The target is a DUF2185 domain-containing protein from Burkholderia, and the binder is a nanobody.

Target sequence: MATREWPFPDPQNVAVIADKRILQGQDWIAYVSHDRDDGMWQFHANRTEPLNENDASVVSLKNVTDIDSTVFALSNLPVGWHAWRSSRNSEWKTAENKDC

Starting nanobody, with residues numbered straight along the chain: QVQLVESGGGLVQAGGSLRLSCAASGRSVSDFTIGWFRQAQGKEREFVATIKRKGRRAYYTNSVKGRFTISRDDATNTVYLQMNSLKPEDTAIYYCAAYDTSSGSRSMNEDGVDYWGQGTQVTVSS

Modelled complex:
């Protein structure tokens, strides 16, 4: 049986920042950034306020993709770019993140 | 030439505290995102904590969150890991790691780290 090919240039075990609400299955991934300064991925839930340190945990990228495989569509999101969507079922919108 | 030197490890009883230091030379710690990794005997090296280059926001693996605090002092060119409420499962060699944005490296894992320290042993007895 063929395994799913890993489409990210990052290894499966790369450390990423993820919103605890996503990790606990309490919300969906609404925002993703691929940070310019260090290449870190961040996965945020649908929040009205910026994610703070206490709202996030570091996990593997594989853990995030296991929770929500729709992020595979962002495997080619360049460093320094970010993505957002209005619902779990919406297509991702992407742009260069000028703030990062 | 960038070098990272860890210190502050040792033997401590469960419930105790230690403060690890990662002293950098050659370049400023403000040029890097800095992380701590640890490796217990017989296990793979695992992420512990990071302090981001911009904004200095800190992030932790879940098992240490609330007990460990990472901080950066640009004036002394040193990153610290304050470890409180230590448990036997925290026993490991702790490594300081730096991600250099100018090197083209794009991942914060063992393979993406540009500079490693030599490690400092932390042993937590029950």
């Amino acid at each position: 049986m063929a395994t799913r090919e890993w489409p990210f240039p990052d290894p499966q075990n790369v450390a990423v920042i993820a919103d605890k609400r996503i990790l606990q299955g309490q919300d969906w991934i609404a925002y993703v950034s691929h940070d310019r300064d260090d290449g870190m991925w961040q996965f945020h839930a649908n929040r009205t306020e910026p994610l703070n340190e206490n709202d996030a945990s570091v996990v593997s990228l594989k853990n995030v993709t296991d929770i929500d495989s729709t992020v595979f569509a962002l495997s080619n999101l360049p460093v320094g770019w970010h993505a957002w969507r209005s619902s779990r079922n919406s297509e991702w919108k992407t742009a260069e993140n000028k703030d990062c | 030439q960038v070098q990272l030197v860890e210190s502050g490890g040792g033997l401590v009883q469960a419930g105790g505290s230690l403060r690890l230091s990662c002293a950098a030379s050659g370049r400023s710690v403000s040029d890097f995102t800095i992380g701590w990794f640890r490796q217990a005997q017989g296990k793979e090296r695992e992420f512990v904590a990071t302090i981001k280059r911009k904004g200095r926001r800190a992030y932790y693996t879940n098992s240490v969150k609330g007990r460990f605090t990472i901080s950066r002092d640009d004036a002394t060119n040193t990153v610290y890991l304050q470890m409180n409420s230590l448990k036997p499962e925290d026993t490991a060699i702790y490594y300081c790691a730096a991600y250099d944005t100018s090197s083209g490296s794009r991942s914060m894992n063992e393979d993406g780290v540009d500079y490693w320290g030599q490690g400092t042993q932390v042993t937590v007895s029950s």

The structures and the effects on binding described here were all computed, so they are best read as reasonable guesses and not as measured results.

The first round tried R106K, a replacement in the binder's long CDR3 loop, and it was predicted to leave binding about the same. R106 had made only slight contact with the target, near D10, D38, G39 and V79. K106 stayed close to D38 and G39 but no longer reached the other two. Both side chains are long and positively charged, which probably explains why so little changed beside an acidic residue such as D38. The working design kept R106.

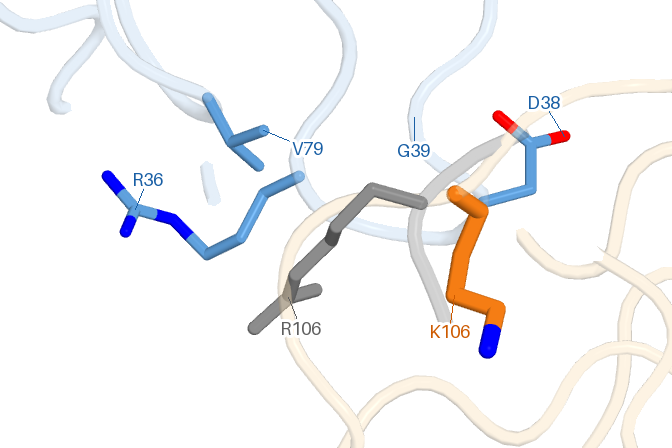
R106K in close-up, with the old side chain in gray, the new one in orange and target residues R36, D38, G39 and V79 in blue. Only one of the repeated predictions is pictured each time, with dashes for its possible hydrogen bonds; the discussion ignores those that don't recur across predictions.

The next round stayed in CDR3 with S107K, and again no real change in binding was predicted. S107 had hydrogen-bonded to the target's D10, in a loop near the start of its chain. K107 gave up that bond and rested against the neighboring P11 instead. One modest contact seems to have been exchanged for another, so S107 stayed in the working design.

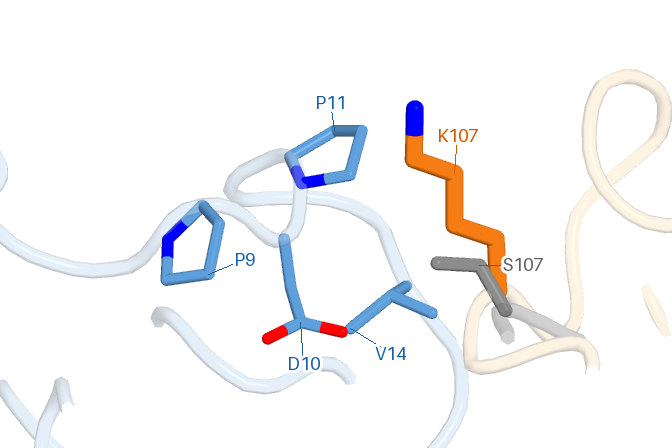
S107K in close-up, with target residues P9, D10, P11 and V14.

Round three moved to CDR2 with Y59L, which was predicted to bind much more weakly. In the working design, Y59 lay against I17 and A56, two residues on the target's strands. With L59, the model no longer settled on a reliable placement of the nanobody, so there were no new contacts to interpret. Leucine is greasy but smaller than tyrosine and has no aromatic ring, so hydrophobic character alone was probably not enough here. Y59 was kept.

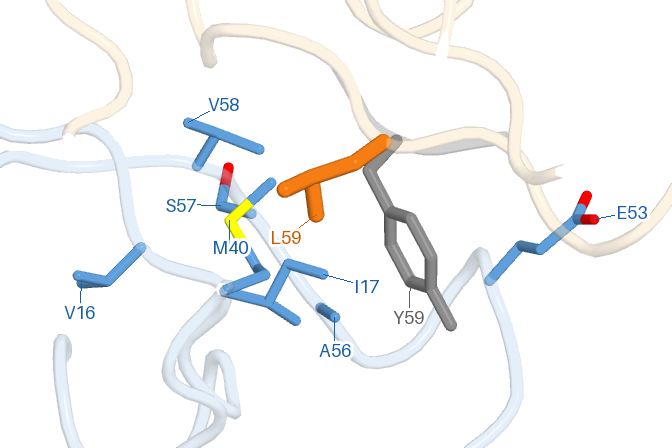
Y59L in close-up, with the variant laid onto the earlier design's pose and target residues V16, I17, M40, E53, A56, S57 and V58.

The fourth round put a much smaller, polar residue at the same position. Y59S was also expected to hurt binding badly, and once more the predicted placement was not dependable. Serine has neither the bulk nor the ring that tyrosine offered to I17 and A56, and that loss is the likeliest reason for the decline. The working design still carried Y59.

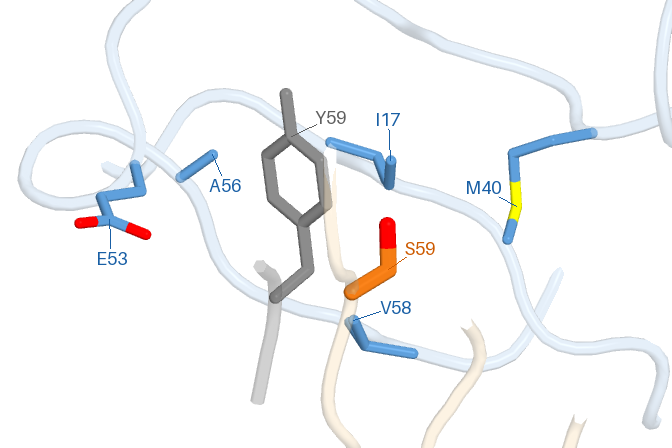
Y59S in close-up, with target residues I17, M40, E53, A56 and V58.

Round five turned to CDR1 with T33E, and much weaker binding was predicted. T33 had been in contact with D38, in a target loop where D37 is the next residue along. E33 brought a negative charge to a place where the target is already negative, and repulsion is a plausible cause. The model gave no trustworthy arrangement for this variant, so the contacts could not confirm that. T33 remained.

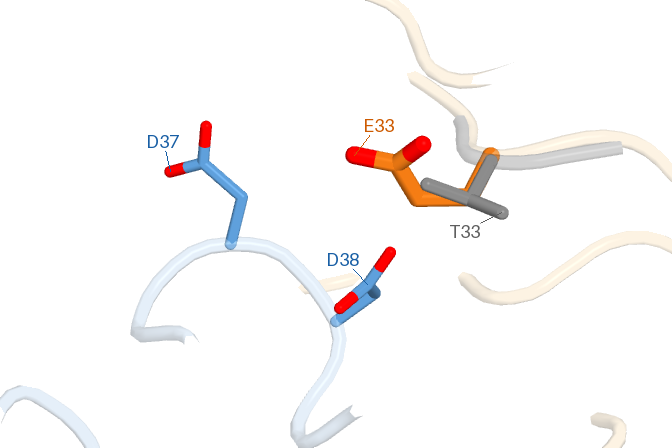
T33E in close-up, with the variant laid onto the earlier design's pose and target residues D37 and D38.

In the sixth round, M108W in CDR3 was predicted to bind more tightly. M108 had lain against M40 on a target strand, while its backbone paired with the backbone of A15. W108 kept both of those contacts and added new ones: it also lay against A15 and D38, and its side chain hydrogen-bonded to the backbone of D38. Elsewhere, Y59 now touched E53 and T101 touched D38, while S107 lost its bond to D10. Tryptophan's larger aromatic surface probably accounts for much of the gain. The working design now carried W108.

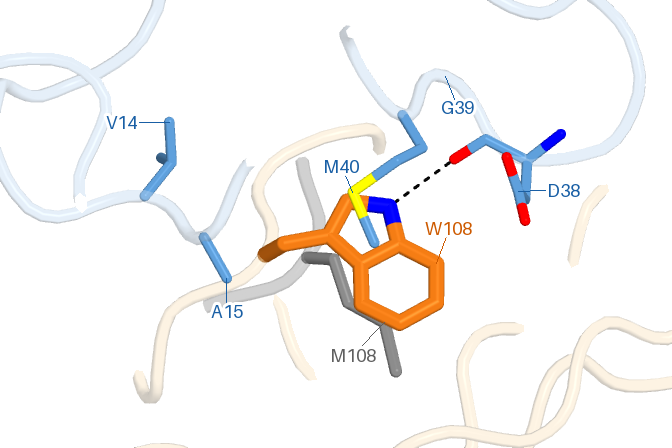
M108W in close-up, with target residues V14, A15, D38, G39 and M40.

Round seven returned to the neighboring position with S107A, and predicted binding held about level. With W108 in place, S107 had only light contact with P11 and V14, and A107 had the same. There was no longer a hydrogen bond to D10 for the replacement to break, which fits the flat result. S107 stayed.

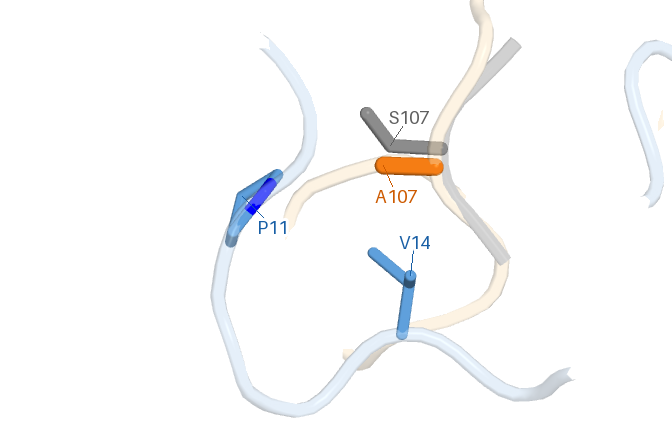
S107A in close-up, with target residues P11 and V14.

The eighth round repeated Y59S, this time on the design carrying W108. It was again predicted to bind far more weakly. Y59 now touched E53 as well as I17 and A56, and with S59 the model once more failed to settle on a clear placement. The added contacts from W108 evidently did not make up for the missing tyrosine in the prediction. As before, the small serine probably left too little surface against the target, and Y59 was retained.

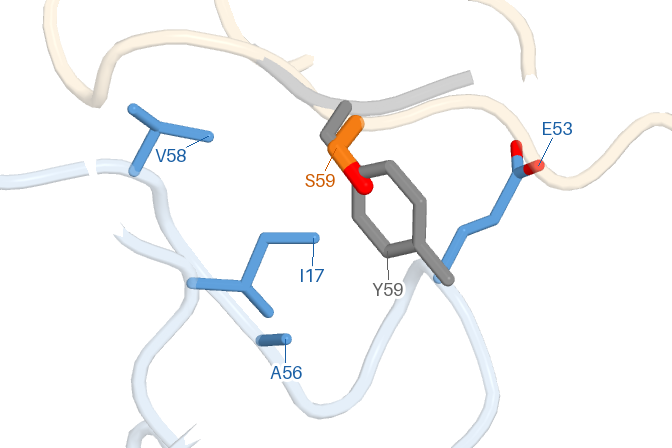
Y59S in close-up on the design carrying W108, with target residues I17, E53, A56 and V58.

Round nine made two replacements in CDR2 together, R53L and R57Y, and the pair was expected to hurt binding. R53 had been lightly touching D37, and L53 did the same without the positive charge. R57 had lain against E53, on a target helix, where Y57 made only faint contact. In CDR3, T101 lost its contact with D38, and N109 lost its contacts with N13 and V14. Removing two positive charges that faced acidic residues may well have contributed, but the round could not show which replacement mattered more. Both arginines stayed.

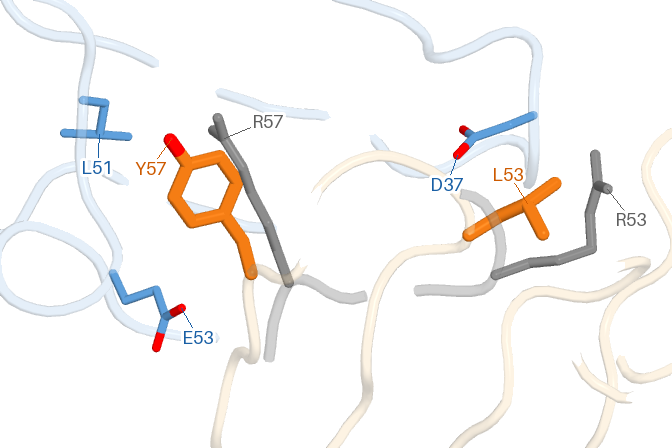
R53L and R57Y in close-up, with target residues D37, L51 and E53.

The tenth round tried A58T, also in CDR2, and tighter binding was predicted. The backbone of A58 had hydrogen-bonded to the target's E53. T58 kept that bond, and its side chain added a second one to the same residue. T101 lost its contact with D38, but the overall prediction still improved. The likely reason is that threonine brought a hydroxyl group, which alanine lacks, to a spot beside a polar, charged partner. T58 joined W108 in the working design.

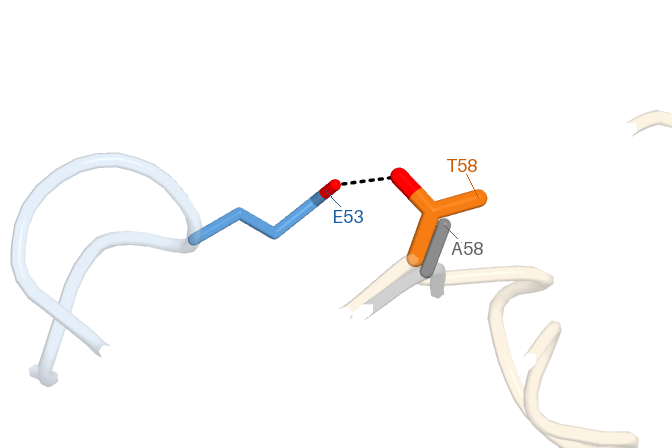
A58T in close-up, with target residue E53.

Round eleven tested Y99D in CDR3, and the variant was predicted to bind more weakly. Y99 had lain against D38 and hydrogen-bonded to its backbone, whereas D99 only grazed that residue. R106 gained contact with G39, but W108 lost its bond to the backbone of D38. Placing one acid beside another probably weakened this part of the interface. Y99 was kept.

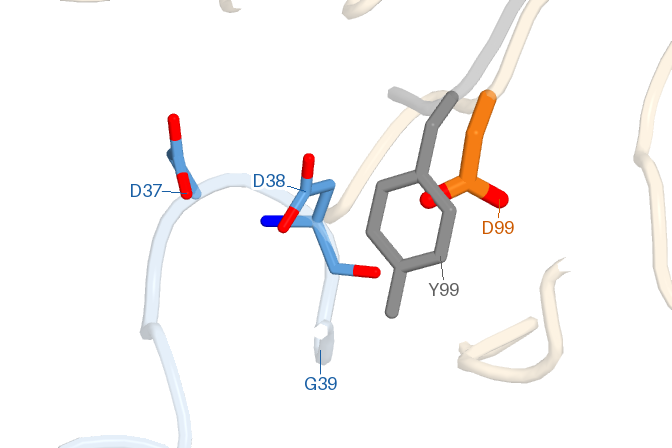
Y99D in close-up, with target residues D37, D38 and G39.

The twelfth round combined two CDR3 replacements, G104F and S107D, and was expected to hurt binding severely. G104 had no lasting contact with the target, and neither did F104. S107 had lightly touched D10, P11 and V14, but D107 touched nothing steadily. K54 lost its contact with D37, and N109 again lost N13 and V14. A negative charge near D10 could be unfavorable, yet the large new side chain at 104 might equally have disturbed the loop, and the pair could not separate these effects. The working design kept G104 and S107.

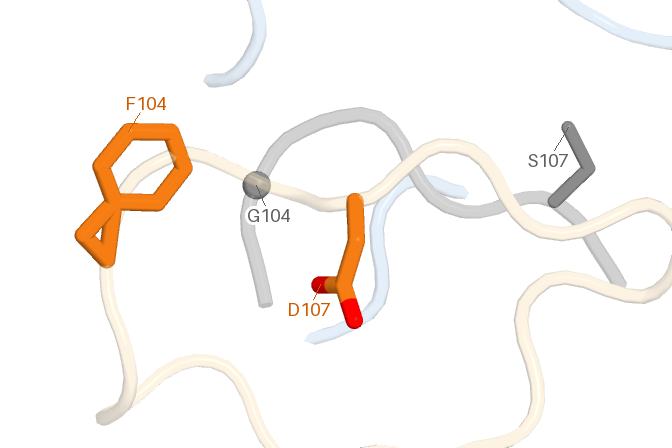
G104F and S107D in close-up, with the old binder laid onto the new pose and no target residue close enough to be drawn.

Round thirteen paired K54R in CDR2 with T101P in CDR3, and the combination was predicted to bind more tightly. K54 had lain against D37, and its backbone had hydrogen-bonded to that residue. R54 formed a salt bridge with D37, and its side chain also reached C100, at the end of the target chain, bonding to its backbone. P101 simply kept T101's contact with D37. Further along CDR3, R106 gained a salt bridge with D10 and contact with P9. There were losses too: Y59 no longer touched A56, Y60 no longer paired with the backbone of V58, and T33 exchanged a bond to D38 for one to the backbone of D37. R54's new contacts are the most visible gain, but the share owed to P101 remained unknown. Both replacements were carried forward.

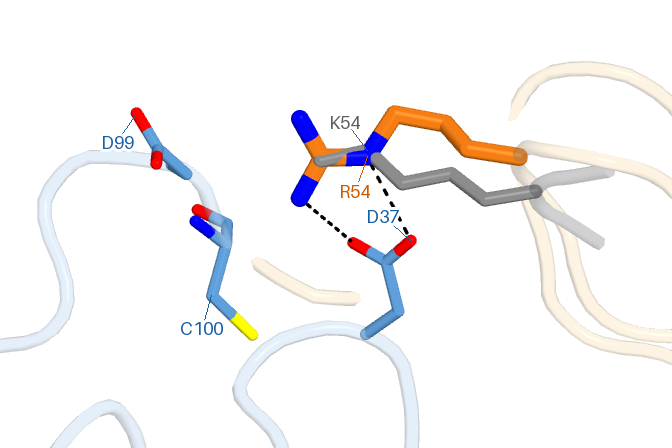
K54R in close-up, with target residues D37, D99 and C100.

The fourteenth round went back to position 99 with Y99I, and this time tighter binding was predicted. Y99 had been touching D37, D38 and G39, while I99 kept only D38. K52 also lost its salt bridge with D35 and its contact with D38, and T33 lost its bond to the backbone of D37. In return, Y59 touched A56 again, Y60 regained its backbone pairing with V58, and the side chain of K65 bonded to the backbone of N54. With contacts both won and lost, the list does not clearly explain the improvement. I99 entered the working design.

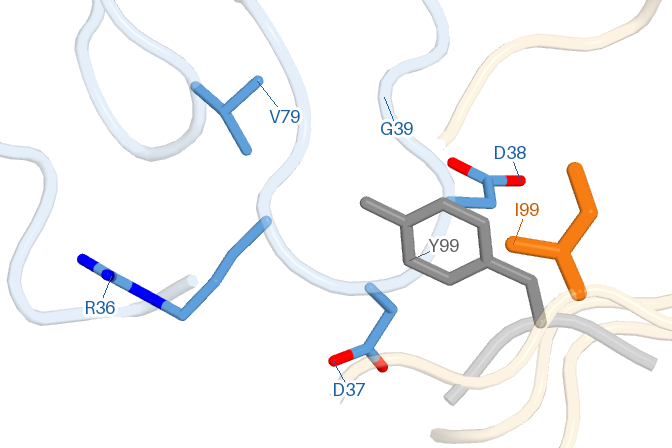
Y99I in close-up, with target residues R36, D37, D38, G39 and V79.

Round fifteen tried Y59I, and much weaker binding was predicted. Y59 had touched I17, E53 and A56, but I59 kept only I17. The damage spread to nearby residues: R57 lost its contact with E53, and T58 lost both of its hydrogen bonds there. K52 regained a salt bridge with D35 and R106 touched V79, but neither offset the decline. Isoleucine, like leucine and serine before it, lacks tyrosine's large aromatic ring, which remains the simplest explanation. Y59 stayed.

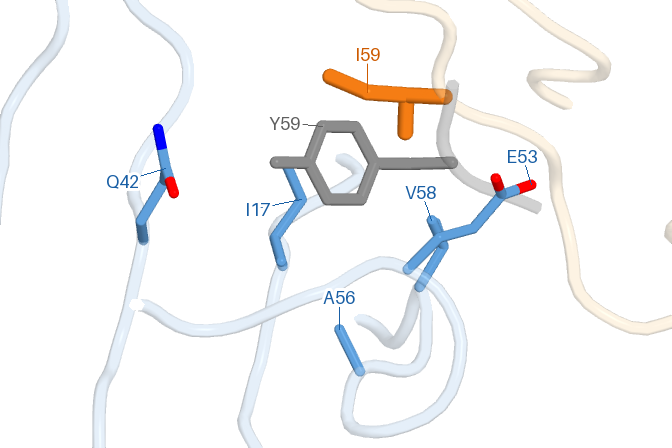
Y59I in close-up, with target residues I17, Q42, E53, A56 and V58.

The sixteenth round made two CDR2 replacements, T50L and K52N, and together they were expected to weaken binding greatly. T50 had only brushed M40, while K52 had formed a salt bridge with D38. The model could not place this variant dependably, so its contacts offered no guide. Asparagine carries no charge and could not have replaced the salt bridge, which may be part of the story, but the effect of L50 could not be separated from it. T50 and K52 both remained.

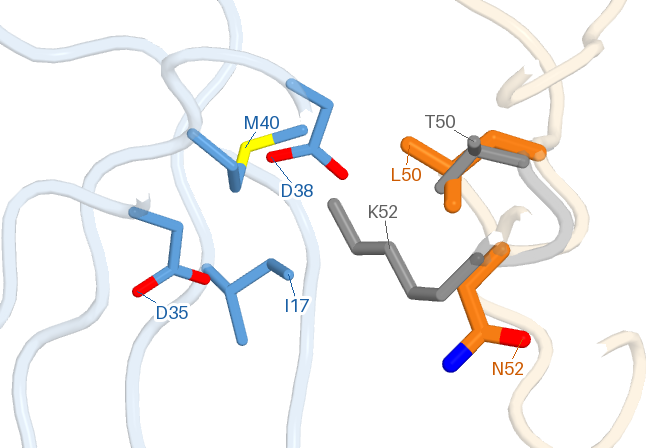
T50L and K52N in close-up, with target residues I17, D35, D38 and M40.

Round seventeen repeated R106K on the much-changed working design, and the prediction was again about even. R106 now lay against D38, with its side chain bonded to the backbone of R36. K106 lost that bond but touched both D37 and D38. As in the first round, the preserved positive charge probably kept the balance, and R106 stayed.

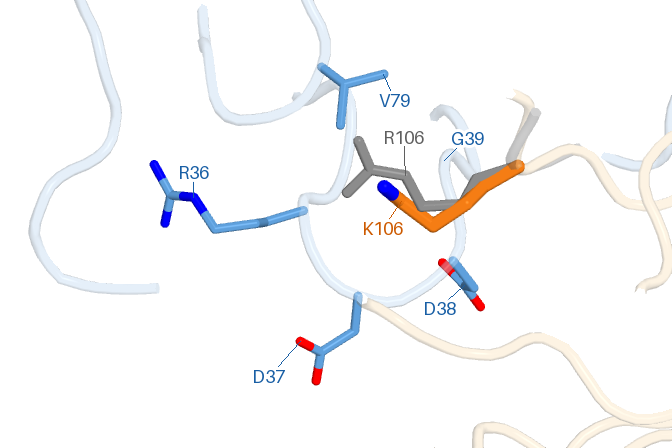
R106K in close-up on the later design, with target residues R36, D37, D38, G39 and V79.

The best design overall was therefore the one that emerged from round fourteen, carrying K54R, A58T, Y99I, T101P and M108W. It was predicted to bind far more tightly than the starting nanobody.

Final nanobody: QVQLVESGGGLVQAGGSLRLSCAASGRSVSDFTIGWFRQAQGKEREFVATIKRRGRRTYYTNSVKGRFTISRDDATNTVYLQMNSLKPEDTAIYYCAAIDPSSGSRSWNEDGVDYWGQGTQVTVSS

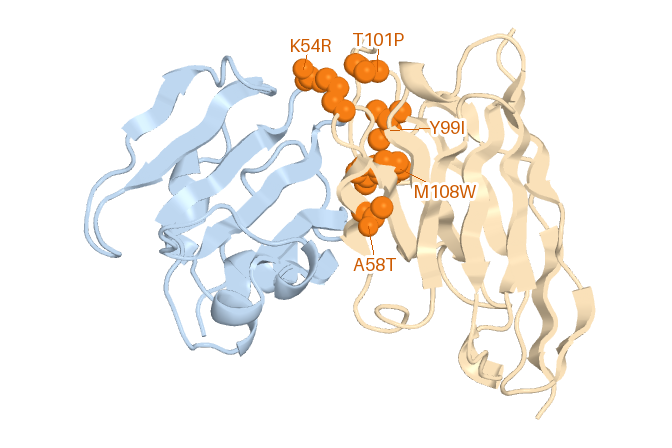
The whole final complex, with the target in pale blue, the binder in pale orange and the side chains that differ from the start shown as orange spheres.

The predictions favor a binder that answers this target's acidic character. D35, D37 and D38 lie close together, and in the final model K52, R53 and R54 of CDR2 supplied positive charge there, with salt bridges to D37 and D38. Losing charge at 52 or 53 went with weaker predicted binding, though always alongside a second replacement. Arginine at 54 looked favorable, with the same caution because P101 arrived with it. At 106, lysine and arginine seemed interchangeable.

The clearest single requirement was tyrosine at 59, set against I17, E53 and A56. Leucine, isoleucine and serine were all predicted to be much worse, so neither greasiness nor a hydroxyl group alone appeared sufficient. Beside it, position 58 favored threonine, whose side chain could bond to E53, and R57 also lay against that residue in the final model.

In CDR3, position 108 favored a broad aromatic side chain, and W108 ended up against M40 and D38. Position 99 favored isoleucine over tyrosine, for reasons the contacts leave open, and tyrosine over aspartate. Position 107 tolerated alanine and lysine, while aspartate was tried there only together with G104F.

The main thing to avoid, on these predictions, is negative charge facing D37 and D38: glutamate at 33 and aspartate at 99 were both expected to hurt. The next is shrinking or flattening out the role of Y59, which no replacement tried there could fill.